The target is the bacterial molecular chaperone Tir.

Target sequence: MDMSTVKEWLDSFGWQFLTMDETTLRIYRDPDDDVDFFLRNTTNWILLKIVPAIHPTAARPSDVARRLLAVNRDIRLAKFAMEDDGDIALAAELPTESLDPSELRDVIERMRRYVDHYRSYLSILPPPIGGFGL

Starting minibinder sequence: SRAIEAGLRFMGDEDLKAARNPAELEATFLRFLDAINALPDTPEGNGAKVRLKFSLKATFRARLRRMGVDPAEYQAVIDR

All structures and changes in binding described here are computational predictions, not laboratory measurements.

Predicted binding after R9K/R63Q is better than that of the starting design. In binder helix 1, R9 forms salt bridges with Tir D85 and D87, and lysine keeps these while giving up the packing against D87. In helix 3, Q63 loses the marginal contact of R63 with Tir D84, and binder F54 now rests against Tir D85. The contacts do not clearly explain the gain, and neither mutation is isolated. This design becomes the baseline.

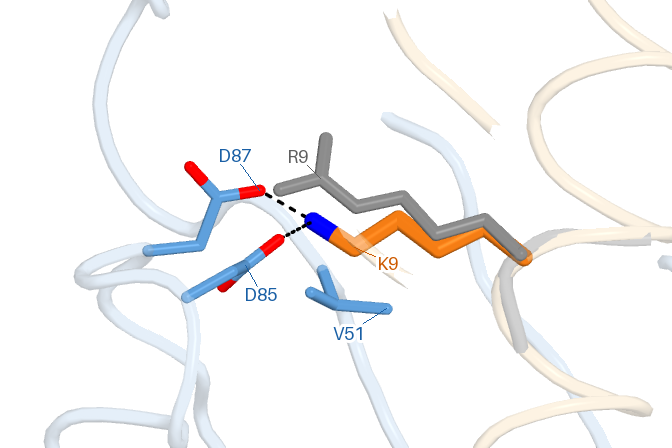
R9K is shown with Tir V51, D85 and D87, with the old side chain in gray, the new one in orange and target residues in blue. In every panel, a dashed line is a polar contact in that particular model; the discussion ignores those that don't recur across predictions.

The F10S/A62E variant is predicted to show far weaker binding than the baseline. Binder F10, in helix 1, lies against T24, F38, R40 and K49 on the target's strands, while A62, in helix 3, touches Tir D84. The variant cannot be placed reliably on the target. Serine removes a large aromatic surface and glutamate would bring negative charge toward an aspartate, so either could be responsible. Neither is kept.

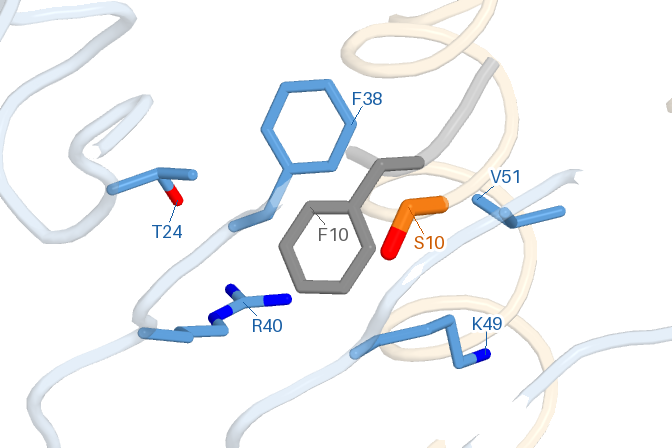
F10S is shown with Tir T24, F38, R40, K49 and V51.

Relative to the baseline, D15N seems to disfavor complex formation in the prediction. The salt bridge between D15 of binder helix 1 and Tir R40 dwindles to a glancing contact. Asparagine is similar in size but neutral, which suggests that the charge is what matters here. D15 is retained.

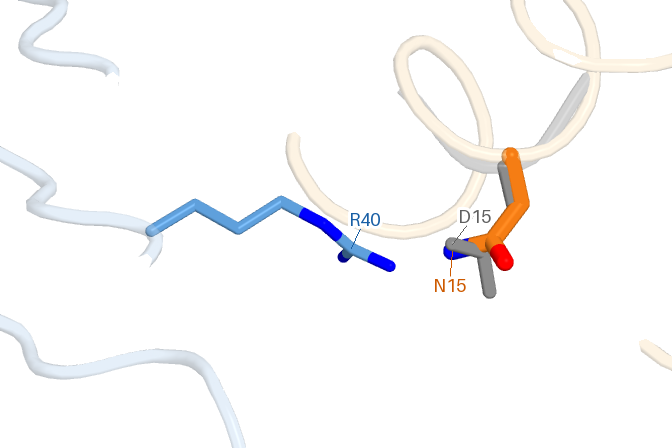
D15N is shown with Tir R40.

Given K9R/F10E, the variant is expected to fall far short of the baseline in binding. No dependable binding mode emerges, and the design is set aside. Arginine at binder position 9 pairs with Tir D85 and D87 in the starting design, as lysine does in the baseline. The likelier cause is therefore F10E, which substitutes a carboxylate for the ring lying against Tir F38.

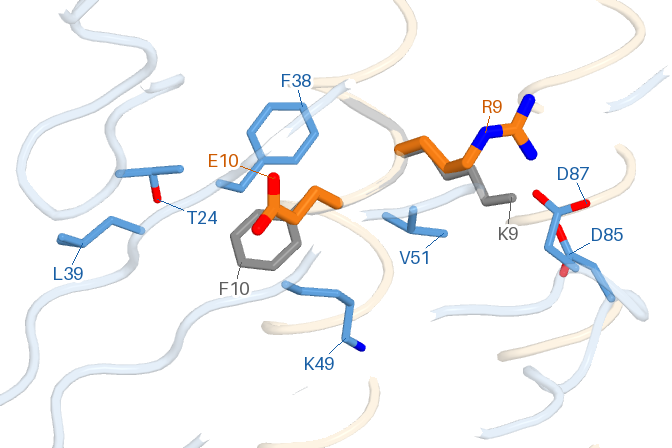
K9R/F10E is laid onto the baseline pose, with Tir T24, F38, K49, D85 and D87 among the residues drawn.

For F10D/E14S, the predicted effect on binding is strongly unfavorable. Binder D10 still touches Tir F38 and forms a salt bridge with Tir K49, but no longer packs against T24 or R40. One helical turn along, binder E14 trades its salt bridge with Tir K49 and its packing against R40 for a serine hydrogen bond to R40. Binder F54 also loses contact with Tir D85. The new polar contacts apparently cannot replace what is lost, and the baseline stands.

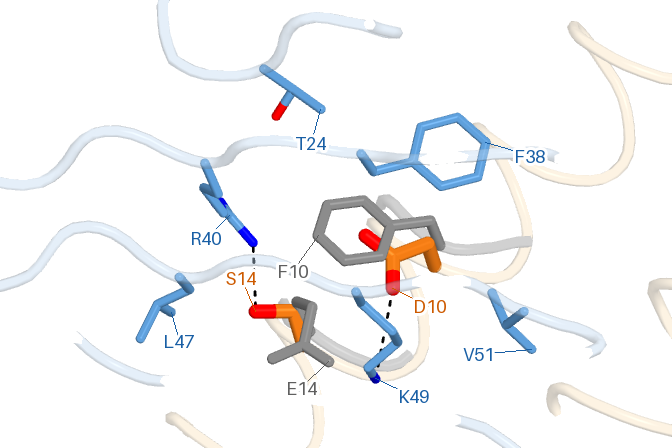
F10D/E14S is shown with Tir T24, F38, R40, L47, K49 and V51.

The M11P/R66A variant is predicted to bind far less avidly than the baseline. Binder M11 normally nestles against Tir M20, D21 and T24, and R66 in binder helix 3 forms a salt bridge with Tir D84. The variant has no reliable placement. Proline lacks a backbone amide hydrogen and may distort helix 1, while alanine cannot form the salt bridge. Both mutations are discarded.

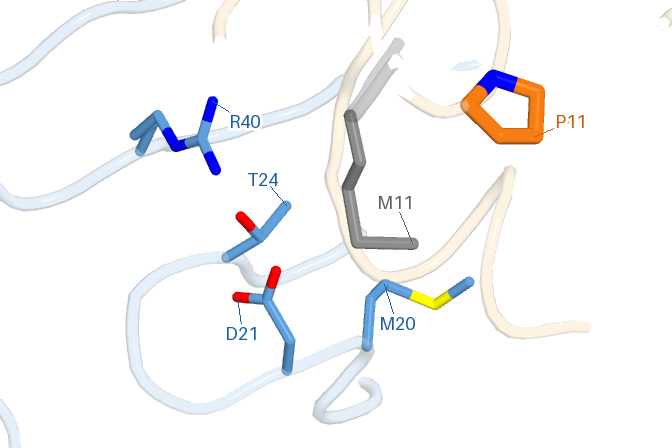
M11P is laid onto the baseline pose beside Tir M20, D21, T24 and R40.

Computed binding after G7F/K9H is far worse than that of the baseline. Binder G7 only grazes Tir M20 and F38, whereas phenylalanine covers these along with D21 and T24. However, binder M11 loses its contacts with Tir M20 and D21, and binder F10 loses Tir R40, so the added ring may crowd its neighbors. Histidine, which is mostly neutral, also replaces the salt bridges of binder K9 with a hydrogen bond to Tir D85. The effects cannot be separated, and neither mutation is kept.

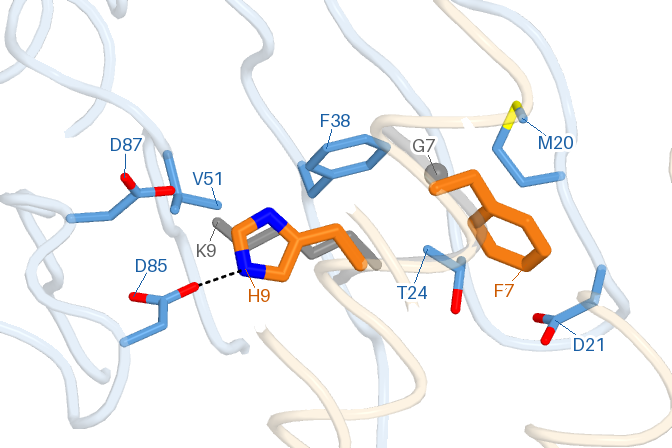
G7F/K9H is shown with Tir M20, D21, T24, F38, D85 and D87.

The M11I variant is expected to show binding on par with the baseline. Isoleucine maintains the packing against Tir D21 and T24 but not against M20. A branched hydrophobic side chain thus seems adequate at this helix 1 position, and the M20 contact may be dispensable. The baseline keeps methionine.

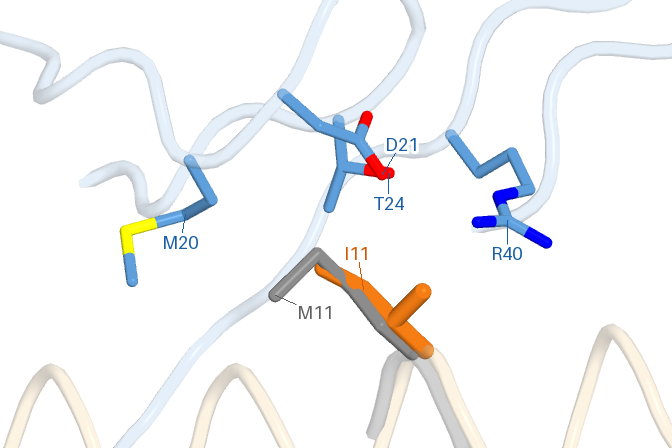
M11I is shown with Tir M20, D21, T24 and R40.

Relative to the baseline, A3S/D15N is predicted to disfavor complex formation. Near the start of binder helix 1, serine preserves the packing of A3 against Tir R26 and adds a hydrogen bond to it, while N15 again forfeits the salt bridge with Tir R40. The outcome resembles that of D15N alone, suggesting that the hydrogen bond does not make up for the missing charge. The design is dropped.

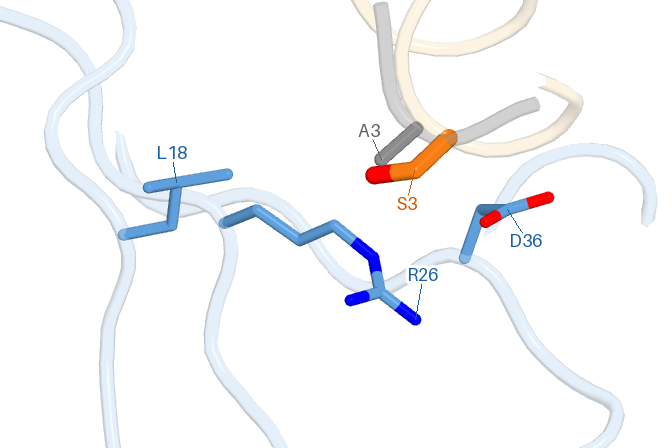
A3S is shown with Tir L18, R26 and D36.

Given F10Y, the variant is expected to roughly equal the baseline in binding. Tyrosine still lies against Tir T24, F38 and K49, although its packing against R40 lapses, as does that of binder M11 against Tir T24. The aromatic ring appears to be the important feature, with the hydroxyl tolerated but bringing no net benefit. F10 stays.

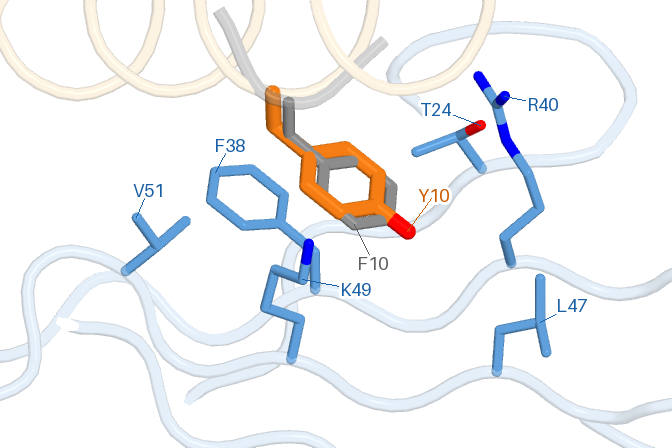
F10Y is shown with Tir T24, F38, R40, L47, K49 and V51.

The computed effect of R2F/R66L on binding is unfavorable. Binder R2 only brushes Tir D36 in the baseline, and phenylalanine finds no stable contact there. Leucine at position 66 abolishes the salt bridge with Tir D84, although binder A58 gains packing against that residue. The lost salt bridge is the more evident cost, but each mutation removes positive charge near an acidic target residue. The baseline is unchanged.

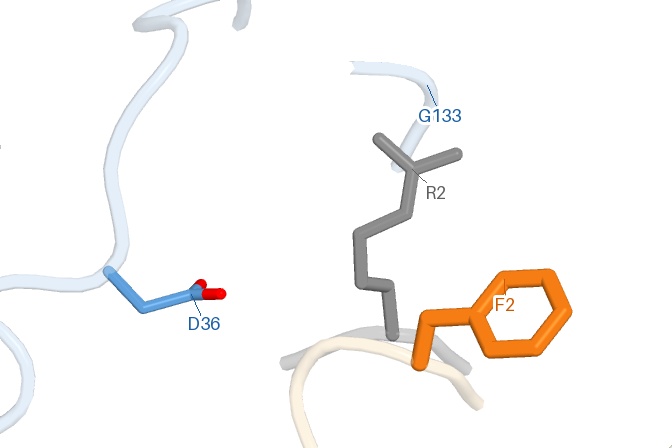
R2F is shown with Tir D36 and G133.

The A3E/E14P variant is predicted to bind much less avidly than the baseline. Binder E3 adds a salt bridge with Tir R26, but P14 loses the one with Tir K49 and scarcely reaches R40. Nearby, binder K17 loses its pairing with Tir E83, while binder D13 pairs with Tir K49 and approaches the like-charged D84. Proline plausibly disturbs this stretch of helix 1, masking any benefit from A3E. Neither is carried forward.

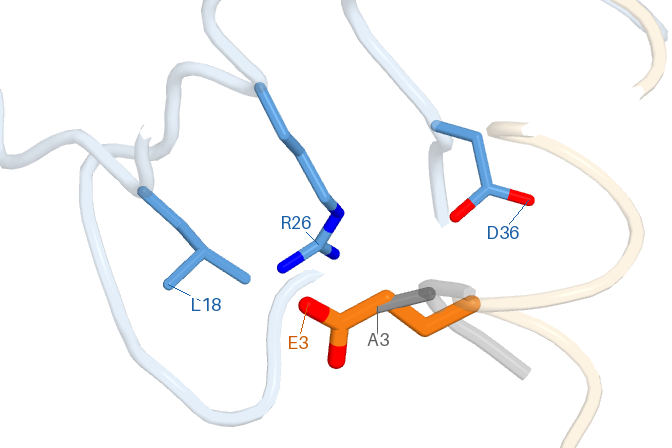
A3E is shown with Tir L18, R26 and D36.

Modelled binding after M11N is worse than that of the baseline. Asparagine forms hydrogen bonds with Tir D21, T24 and R40 in place of methionine's packing against Tir M20, D21 and T24. Taken with the tolerance of isoleucine, this points to a preference for nonpolar bulk, perhaps because an amide must shed bound water to make its hydrogen bonds. M11 is retained.

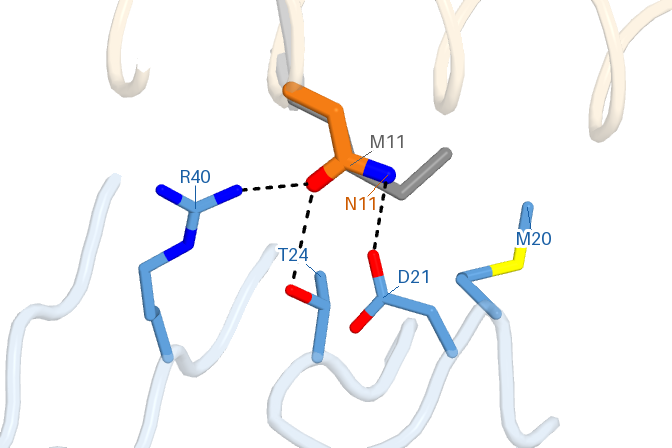
M11N is shown with Tir M20, D21, T24 and R40.

The D13R variant is predicted to show stronger binding than the baseline. In binder helix 1, D13 sits close to the like-charged Tir E83. Arginine instead packs against Tir E83 and D87 and forms salt bridges with D85 and D87, so the charge reversal probably turns repulsion from this acidic patch into attraction. Binder F10 and E14 also gain contact with Tir L47, while binder A6 loses Tir F38 and binder K9 gives up its salt bridge with Tir D85. D13R joins R9K/R63Q in the new baseline.

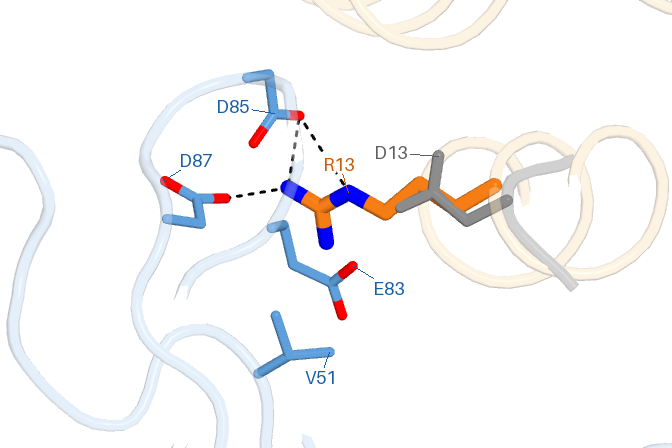
D13R is shown with Tir V51, E83, D85 and D87.

Relative to this baseline, F54Y seems to leave predicted complex formation about the same. Either ring at this position in binder helix 3 rests against the target's loop residue D85, and the hydroxyl adds no new contact, consistent with the neutral outcome. F54 is kept.

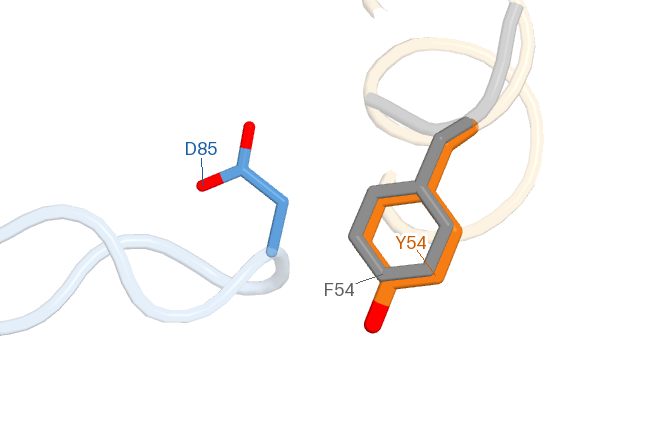
F54Y is shown with Tir D85.

Given E14D/Q63K, the variant is expected to fall short of the baseline in binding. Binder E14 touches Tir L47 and pairs with K49, whereas the shorter aspartate packs and pairs with Tir R40. Binder K17 also loses its salt bridge with Tir E83, along with its proximity to the like-charged K49. In helix 3, Q63 barely reaches Tir D84 and lysine makes no lasting contact. The reduced reach at position 14 is thus the likelier cause, though it is not isolated. The design is not adopted.

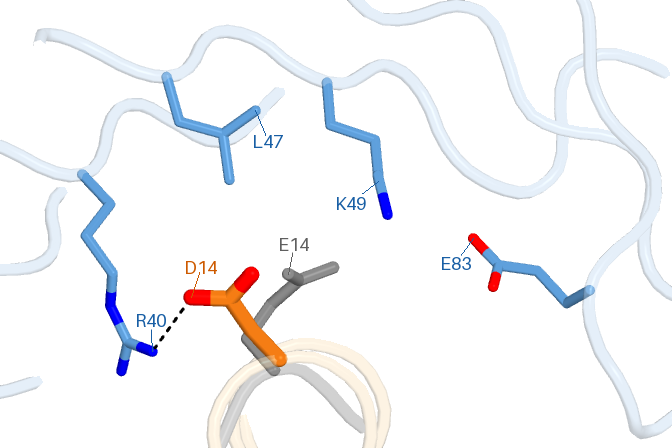
E14D is shown with Tir R40, L47, K49 and E83.

For M11S/E14Y, the predicted effect on binding is unfavorable. Serine exchanges the packing of binder M11 against Tir M20, D21 and T24 for a hydrogen bond to Tir R40. Tyrosine lies against Tir R40 and L47 but cannot maintain the salt bridge with K49, and binder R2 loses the salt bridge it makes with Tir D36 in this baseline. Lost nonpolar packing and lost charge pairing may both contribute. The baseline stands.

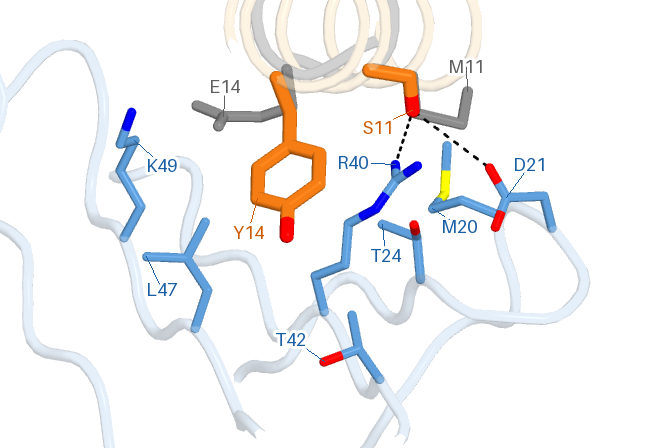
M11S/E14Y is shown with Tir M20, D21, T24, R40, L47 and K49.

The F10K variant is predicted to bind far less avidly than the baseline. Binder F10 contacts Tir T24, F38, R40, L47 and K49, and with lysine in its place no credible arrangement of the complex is found. Lysine probably fails to supply the ring's broad packing surface, and it would put positive charge beside Tir R40 and K49. Here a change at position 10 alone is enough to cause a large predicted loss. The mutation is rejected.

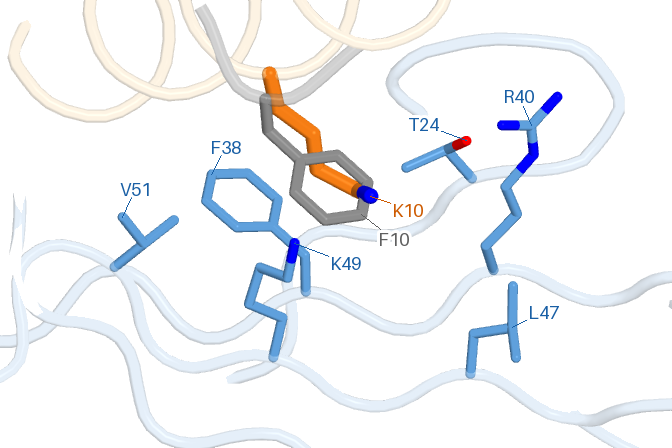
F10K is shown with Tir T24, F38, R40, L47, K49 and V51.

The best design overall carries R9K/D13R/R63Q. Its interface is modelled with confidence, and it is predicted to bind far better than the starting design.

Final sequence: SRAIEAGLKFMGREDLKAARNPAELEATFLRFLDAINALPDTPEGNGAKVRLKFSLKATFRAQLRRMGVDPAEYQAVIDR

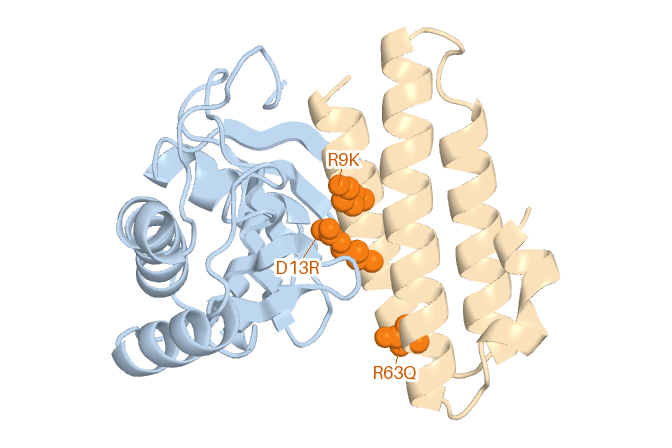
The final complex is shown with Tir in pale blue, the binder in pale orange and the side chains changed by R9K/D13R/R63Q as orange spheres.

Against Tir, the predictions favor a helix that presents a compact hydrophobic center flanked by matched charges. Binder position 10 calls for an aromatic ring, phenylalanine or tyrosine, against the strand surface around Tir F38. Position 11 suits a nonpolar side chain, methionine or isoleucine, against Tir D21 and T24. Positive residues are favored opposite the acidic patch of Tir E83, D84, D85 and D87, most clearly arginine at binder position 13, with K9, K17 and R66 also forming salt bridges there. Negative residues suit the target's basic side chains, with binder D15 facing Tir R40 and, on the evidence of combined mutations only, binder E14 facing Tir K49. Helix 3 also supports the interface through F54, S55, A58 and A62 against the target's D84 and D85, and position 54 accepts tyrosine.

The predictions disfavor small polar or charged residues at binder position 10, small polar residues at 11 and loss of the charge at 15. Designs that put proline at 11 or 14, add bulk at 7, shorten E14 or remove R66 also fare worse, although each of these changes comes with a second mutation. A new hydrogen bond or salt bridge is not expected to help when it comes at the expense of the central packing or of an established charge pair.